Q: What chemical problem does this site on a Rhizobiaceae tetratricopeptide repeat protein pose?

A: A largely nonpolar helix lies beside a polar surface rich in charged side chains. A binder has to cover the first while suiting the charges and hydrogen-bonding groups of the second. All structures and binding outcomes here come from computation, not measurement.

Q: The target sequence is: MSFKVVTKNAATITFAAGFLLAASLQAFAAGSEDDETAPPPKSKTTTECKDGKVWDKDKKECVKPKESGFNDDELFKAAREFAYAGQYENAITVLKLAKNQDDPRVLNYLGYSNRKAGRMELGMSYYRKALQRDENYILARSYMGQALLEQGDVQGARVQLVEIRDRGGQDTWAYRSLQQSLKGQVTY

The starting minibinder, 90 residues long, is: GRSEEEKRRRRERNAAFFKGLLKNPVVAAVLKSMPEEEGREVLQDLKEEAAKADKKMPPEEYKAFMRKAKETARRLQRHLNKFMRALAAQ

Backbone model:
């Protein structure tokens, strides 16, 4: 079937409508990128704290995570900072304080932190639990794909790449990172 | 946390968004420009998201719904960009 442009005015209207639609899709898909498709920009606020303490924005001081009064989202964000700073044991300690241990984000970062700390089987178990809770968690699929590749399961990693694509994630960091690792780049 | 009224308004906005996409003639054109199987998949996803968007959900189900809904929007935008480039080349 061909797309015939009937008149100059029809083409102009289509362009304008197309740009409005693009803006609407961008606005809808934007918002908190709470580890859905990419690692967030790095932050050093909590990682500047000593002895596994977390930064309390309201008190403007480092506090013990157990005594923080933080809700699960605040605990998650602090643990995520620790994880990407390579402080895997601190990340795990904070993640285990979350009230909802079935939160896919908590499970994903328990997977990431345990894997990166050298506990591959435990890390993989957490990734699988995260995906059981949310099969559309693109970043978790990417990290599991990285882990599968590290285990030598190239086919399993390729399956995760396809699963990310089928969920519309082909233009995300999660997809590109796994794709690069499958091409021989160092895993993430 | 969000109030129940804010959550209800959010559901209403999301429902209106997806119902609007289903009525949008540019969306229809973009879907027809895709491979037939892919267009059917995206259309089915849009229909499911329109039907679910105004439903109250537990928080974890809502997060999964929104992840899928955002994935659908990204997929549609990729094809829209391709469609617009093809139109500009005429």
């Amino acid at each position: 079937m061909s797309f015939k442009v009937v008149t100059k005015n029809a083409a102009t209207i289509t362009f304008a409508a197309g740009f409005l639609l693009a803006a609407s899709l961008q606005a809808f898909a934007a918002g908190s990128e709470d580890d859905e498709t990419a690692p967030p920009p790095k932050s050093k606020t909590t990682t500047e704290c000593k002895d596994g303490k977390v930064w309390d924005k309201d008190k403007k001081e480092c506090v013990k995570p157990k005594e923080s009064g933080f809700n699960d989202d605040e605990l998650f964000k602090a643990a995520r900072e620790f994880a990407y700073a390579g402080q895997y044991e601190n990340a795990i300690t904070v993640l285990k304080l979350a009230k909802n241990q079935d939160d896919p984000r908590v499970l994903n970062y328990l997977g990431y932190s345990n894997r990166k700390a050298g506990r591959m089987e435990l890390g993989m178990s957490y990734y699988r639990k995260a995906l059981q809770r949310d099969e559309n968690y693109i970043l978790a699929r990417s990290y599991m794909g990285q882990a599968l590749l590290e285990q030598g399961d190239v086919q399993g990693a390729r399956v995760q790449l396809v699963e990310i694509r089928d969920r519309g994630g082909q233009d995300t960091w999660a997809y590109r990172s796994l794709q690069q690792s499958l091409k021989g780049q160092v895993t993430y | 946390g969000r109030s129940e009224e804010e959550k209800r308004r959010r559901r209403e906005r999301n429902a209106a968004f997806f119902k609007g996409l289903l009525k949008n003639p540019v969306v229809a054109a973009v879907l027809k420009s895709m491979p037939e199987e892919e267009g059917r998949e995206v259309l089915q996803d849009l229909k499911e998201e329109a039907a679910k968007a105004d439903k109250k959900m537990p928080p974890e189900e809502y997060k999964a719904f929104m992840r899928k809904a955002k994935e659908t929007a990204r997929r549609l935008q990729r094809h829209l960009n391709k469609f617009m480039r093809a139109l500009a080349a005429q």

How do they meet?

A: Binder helices 1, 2 and 4 gather around the target helix that carries F15, L21, L25 and F28. Helix 4 also reaches the polar surface, near target E36, D134 and R167.

Q: What does A29Q do in binder helix 2?

A: The candidate ranks about level with the start, which remains the current lead. Alanine has no lasting contact with the target, and glutamine only grazes target T14, although the binder shifts its position.

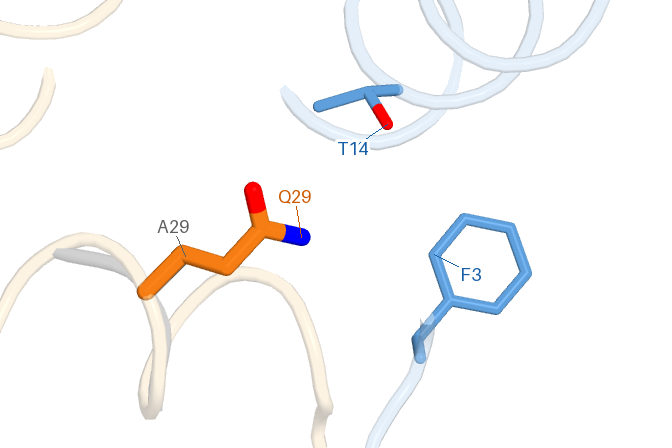
A29Q near target F3 and T14, with the old side chain gray, the new one orange and target residues blue. In every panel, a dashed line is a polar contact in that particular model; the discussion ignores those that don't recur across predictions.

Q: And R2M, in the binder's opening loop?

A: Predicted binding is essentially unchanged, so arginine stays. Neither side chain keeps hold of the target, and contacts gained elsewhere bring no clear benefit.

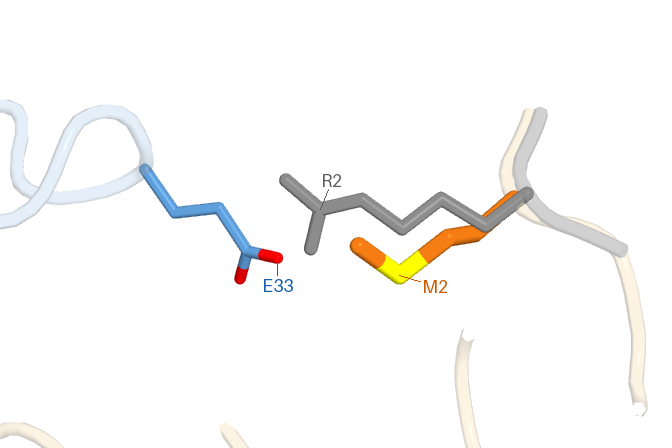
R2M, shown with target E33.

Q: What about R78Y in helix 4?

A: It outperforms the start in silico and becomes the current lead. Arginine only brushes target Q170, whereas tyrosine rests against target R167. An aromatic ring plausibly suits that arginine better than another positive charge does. Binder K70 also gains a salt bridge to target D34, and binder R74 meets target I138.

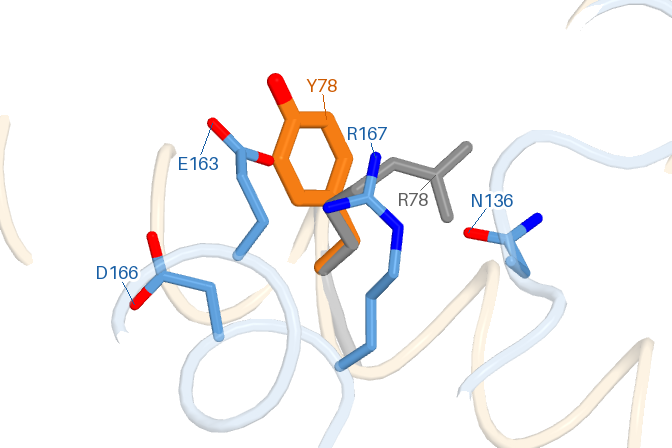
R78Y among target N136, E163, D166 and R167.

Q: How does R67Q fare, earlier in that helix?

A: It ranks lower and is dropped. Arginine lies against target E36 and R105, despite sharing the latter's charge, while glutamine hardly reaches either. The bridge from binder K70 to target D34 also disappears. The lost contact may cost more than relieving the repulsion saves.

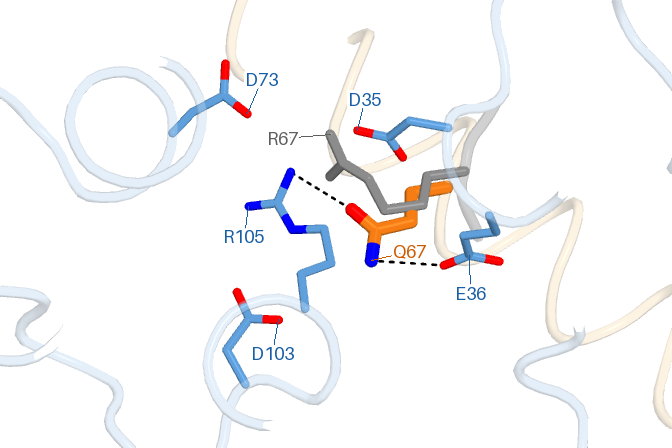
R67Q with target D35, E36, D73, D103 and R105.

Q: What happens with F18D in helix 1?

A: This candidate is predicted to bind far worse, so phenylalanine stays. Its ring sits against target F28, and with aspartate the binder cannot be placed reliably. A small, charged group is probably a poor partner for that aromatic surface.

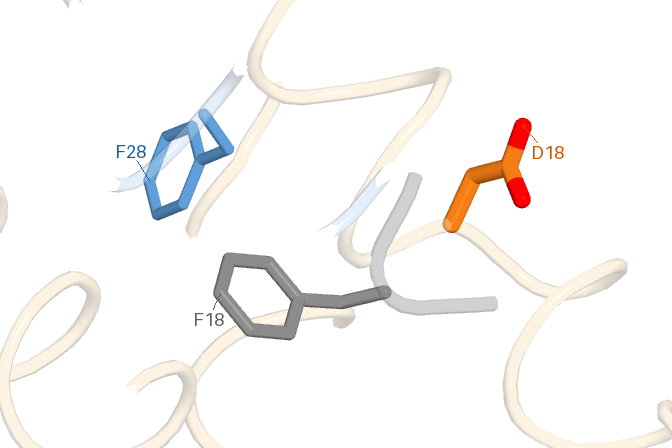
F18D beside target F28.

Q: And Q77N in helix 4?

A: The ranking hardly moves, and glutamine is kept. It touches target A22, L25, R167 and G168, while the shorter asparagine retains only L25. The extra reach appears dispensable.

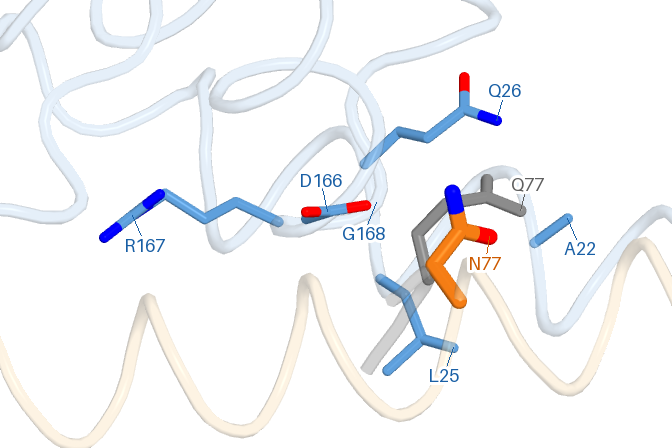
Q77N with target A22, L25, Q26, D166, R167 and G168.

Q: What does R85D do, near the end of that helix?

A: It performs much like the current lead in silico and is not adopted. Arginine's salt bridge to target D166 goes, and aspartate finds no regular partner. New contacts may compensate, including a bridge from binder R67 to target E36.

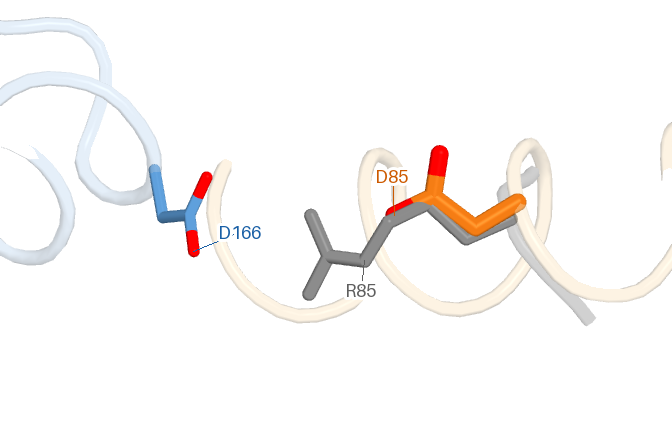
R85D beside target D166.

Q: Returning to binder position 67, what about R67V?

A: Predicted binding is worse, and arginine remains. Valine only skims target E36 and loses R105. Since both polar glutamine and nonpolar valine fall short, arginine's length, perhaps with its charge, seems to matter.

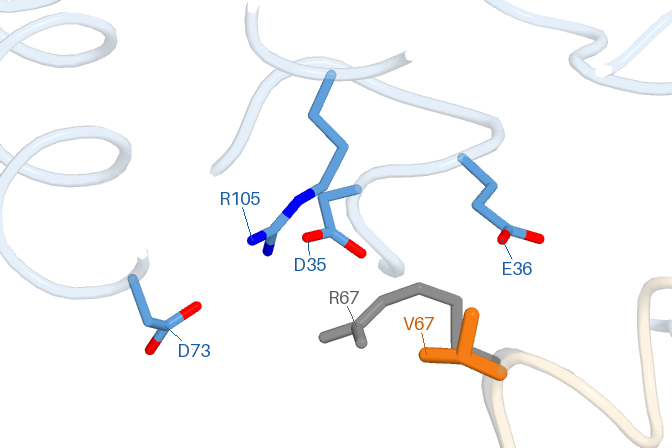
R67V with target D35, E36, D73 and R105.

Q: How about E60D, early in helix 4?

A: It ranks about the same, leaving the current lead in place. Glutamate pairs with target K77 while sitting near the negative target D73. Aspartate loses the pairing and keeps the like-charged neighbour, which suggests that this salt bridge contributes little.

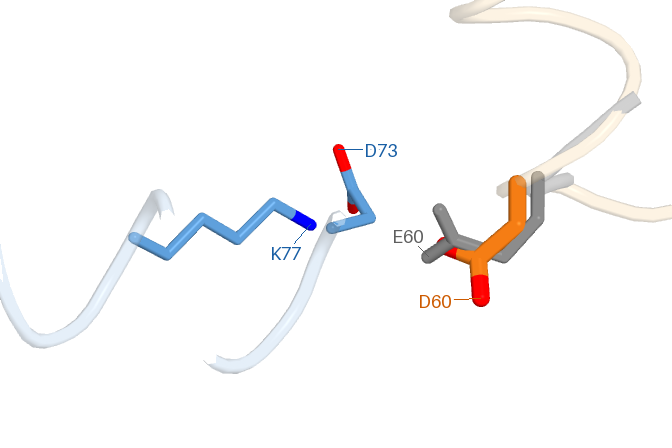
E60D with target D73 and K77.

Q: What follows from R74S, midway along helix 4?

A: The candidate underperforms in silico and is set aside. Arginine lies against target A29 and I138 and hydrogen-bonds to that alanine's backbone. Serine makes no lasting contact, probably because it cannot span the gap, and binder R67 loses its packing too.

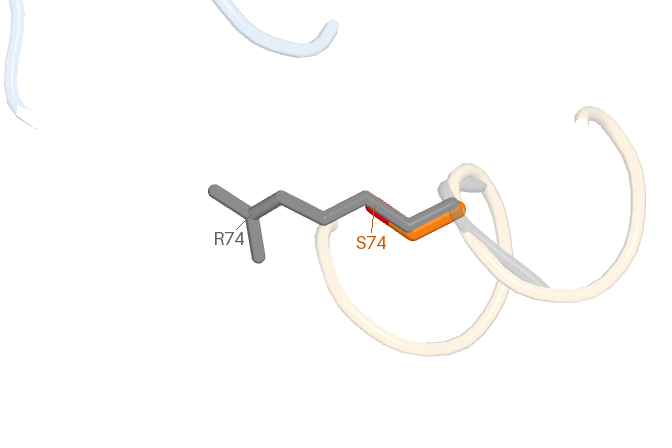
R74S, with no target residue near enough to be drawn.

Q: And F17N in helix 1?

A: It is predicted to bind worse, so phenylalanine is retained. The ring covers target S24, L25 and F28, and a small polar amide presumably cannot replace that nonpolar surface. The modelled arrangement with asparagine is too uncertain to describe its contacts.

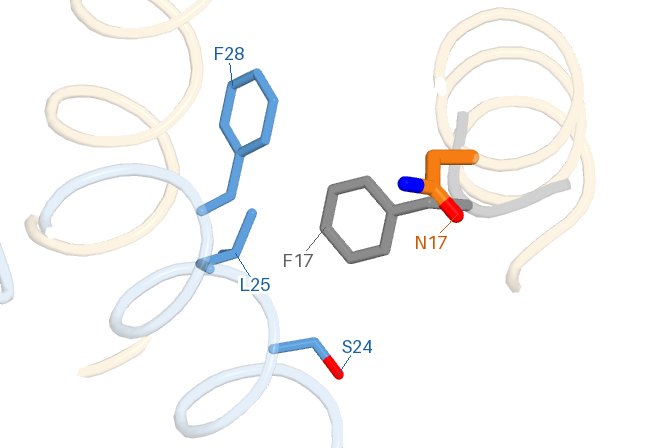
F17N with target S24, L25 and F28.

Q: What does Y78E do to the current lead?

A: It ranks lower, and tyrosine stays. Glutamate could in principle pair with target R167, but it forms no stable contact where the ring rests. The binder also shifts, and its R67 leaves target E36 and R105. Packing seems more useful at position 78 than either charge.

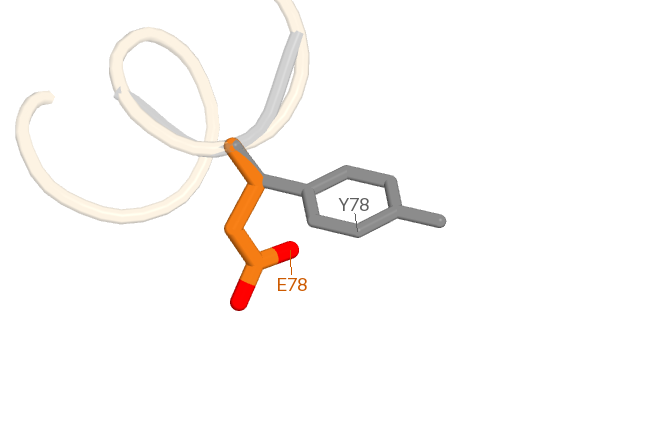
Y78E, with no target residue within drawing range.

Q: What about R75E, also in helix 4?

A: This candidate is predicted to bind far better and becomes the current lead, carrying R78Y with it. Arginine simply leans on target N136, whereas glutamate hydrogen-bonds to it. A carboxylate is a good acceptor for an asparagine's amide, and less positive charge on this arginine-rich helix may also help. The gain comes despite losing the bridge from binder K70 to target D34.

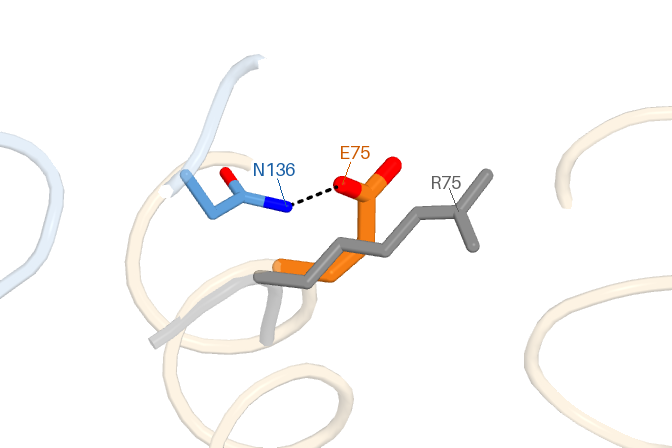
R75E beside target N136.

Q: And E71S, one helical turn away?

A: It ranks far higher, and the substitution joins R78Y and R75E in the current lead. Glutamate holds a negative charge close to target D134. Serine instead hydrogen-bonds to target D134 and N136, and its backbone bonds to N136 as well. The likely benefit is that a small hydroxyl removes repulsion and permits a close polar fit.

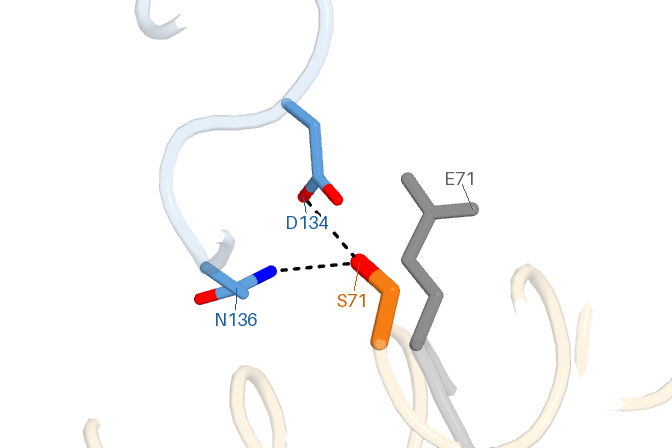
E71S with target D134 and N136.

Q: How does M84Y fare, late in helix 4?

A: Predicted binding is similar, so methionine is kept. Both side chains cover target F15 and G18. Tyrosine adds packing and a hydrogen bond to the backbone of target T14, but binder L87 loses target T14 and binder A88 loses target F15. These changes may cancel.

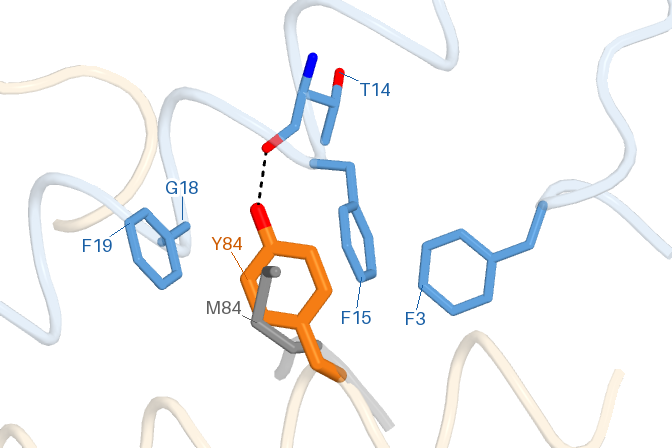
M84Y with target F3, T14, F15, G18 and F19.

Q: What about K70R in the same helix?

A: The two candidates are about even in silico, and lysine stays. Lysine touches target A29, while arginine also reaches target F28 and S32 and forms a salt bridge with E36. Binder R74 meanwhile loses its hold on target R167, possibly offsetting those additions.

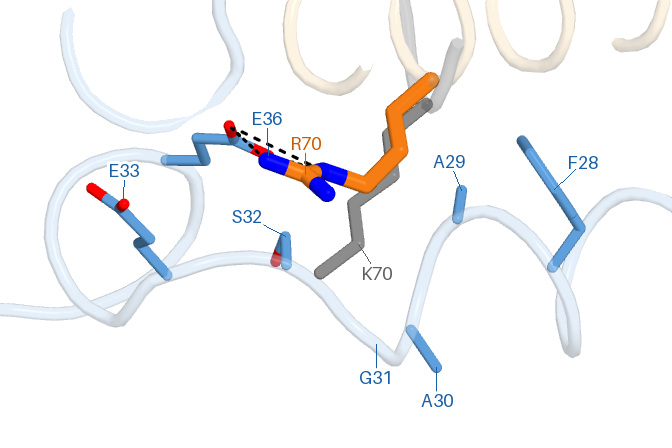
K70R with target F28 through E33, and E36.

Q: What happens with S71R?

A: It underperforms by a wide margin in silico, so serine remains. Arginine lies against target D134, but the hydrogen bonds to D134 and N136 vanish, as does the bond from binder R74 to the backbone of target R167. Long side chains of either charge trail serine, suggesting that size and hydrogen-bond geometry govern this position.

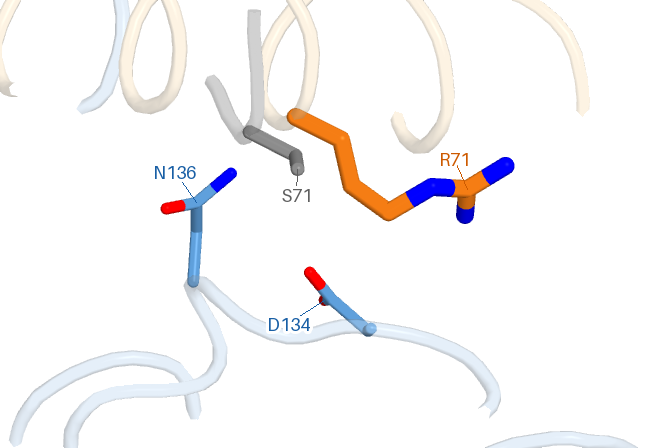
S71R with target D134 and N136.

Q: And V26I in helix 2?

A: Its rank is practically unchanged, and valine is retained. Both side chains nestle against target A17 and L21, so the added carbon finds no new partner.

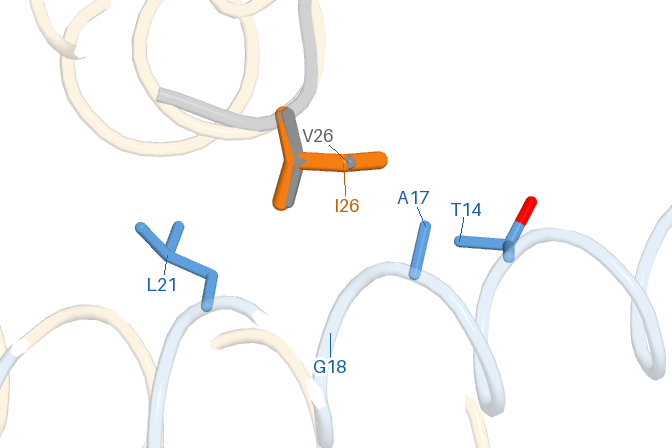
V26I with target T14, A17, G18 and L21.

Q: Which candidate is best overall?

A: The one combining E71S, R75E and R78Y. It ranks far higher than the start, and its interface is predicted with confidence. Its sequence is: GRSEEEKRRRRERNAAFFKGLLKNPVVAAVLKSMPEEEGREVLQDLKEEAAKADKKMPPEEYKAFMRKAKSTARELQYHLNKFMRALAAQ

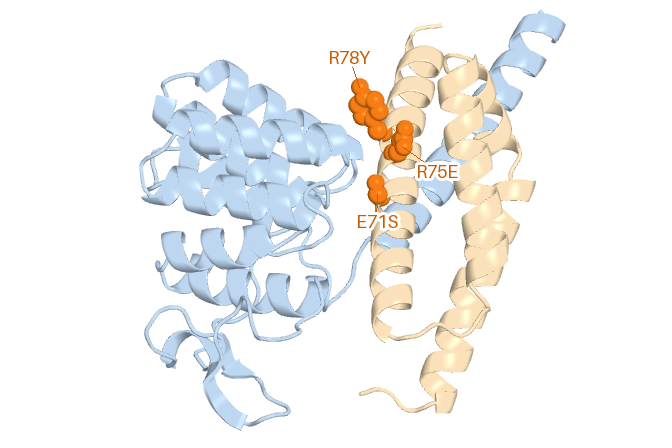
The whole final complex, with the target pale blue, the binder pale orange and the side chains changed by E71S, R75E and R78Y as orange spheres.

Q: What does this target want from a binder?

A: Along the target's nonpolar helix, the predictions favor hydrophobic cover, especially binder F17 and F18 against target F28. Binder L21, V26, V27, L76, L80, M84 and L87 extend that cover, though of these only 26 and 84 are varied, and larger side chains there bring no clear gain.

On the polar surface, they favor a small hydrogen-bonding side chain at binder position 71, facing target D134 and N136, and an aromatic ring at 78 against target R167. Long arginines suit binder positions 67 and 74. Glutamate is preferred to arginine at 75, although its hydrogen bond is not among the final design's contacts, so the reason remains uncertain.

The predictions argue against small polar replacements for binder F17 and F18, shortening 67 or 74, and long charged side chains at 71 or 78. Salt bridges gained or lost at binder positions 60, 70 and 85 make little difference, so a charge pair is best judged together with what happens to its neighbours.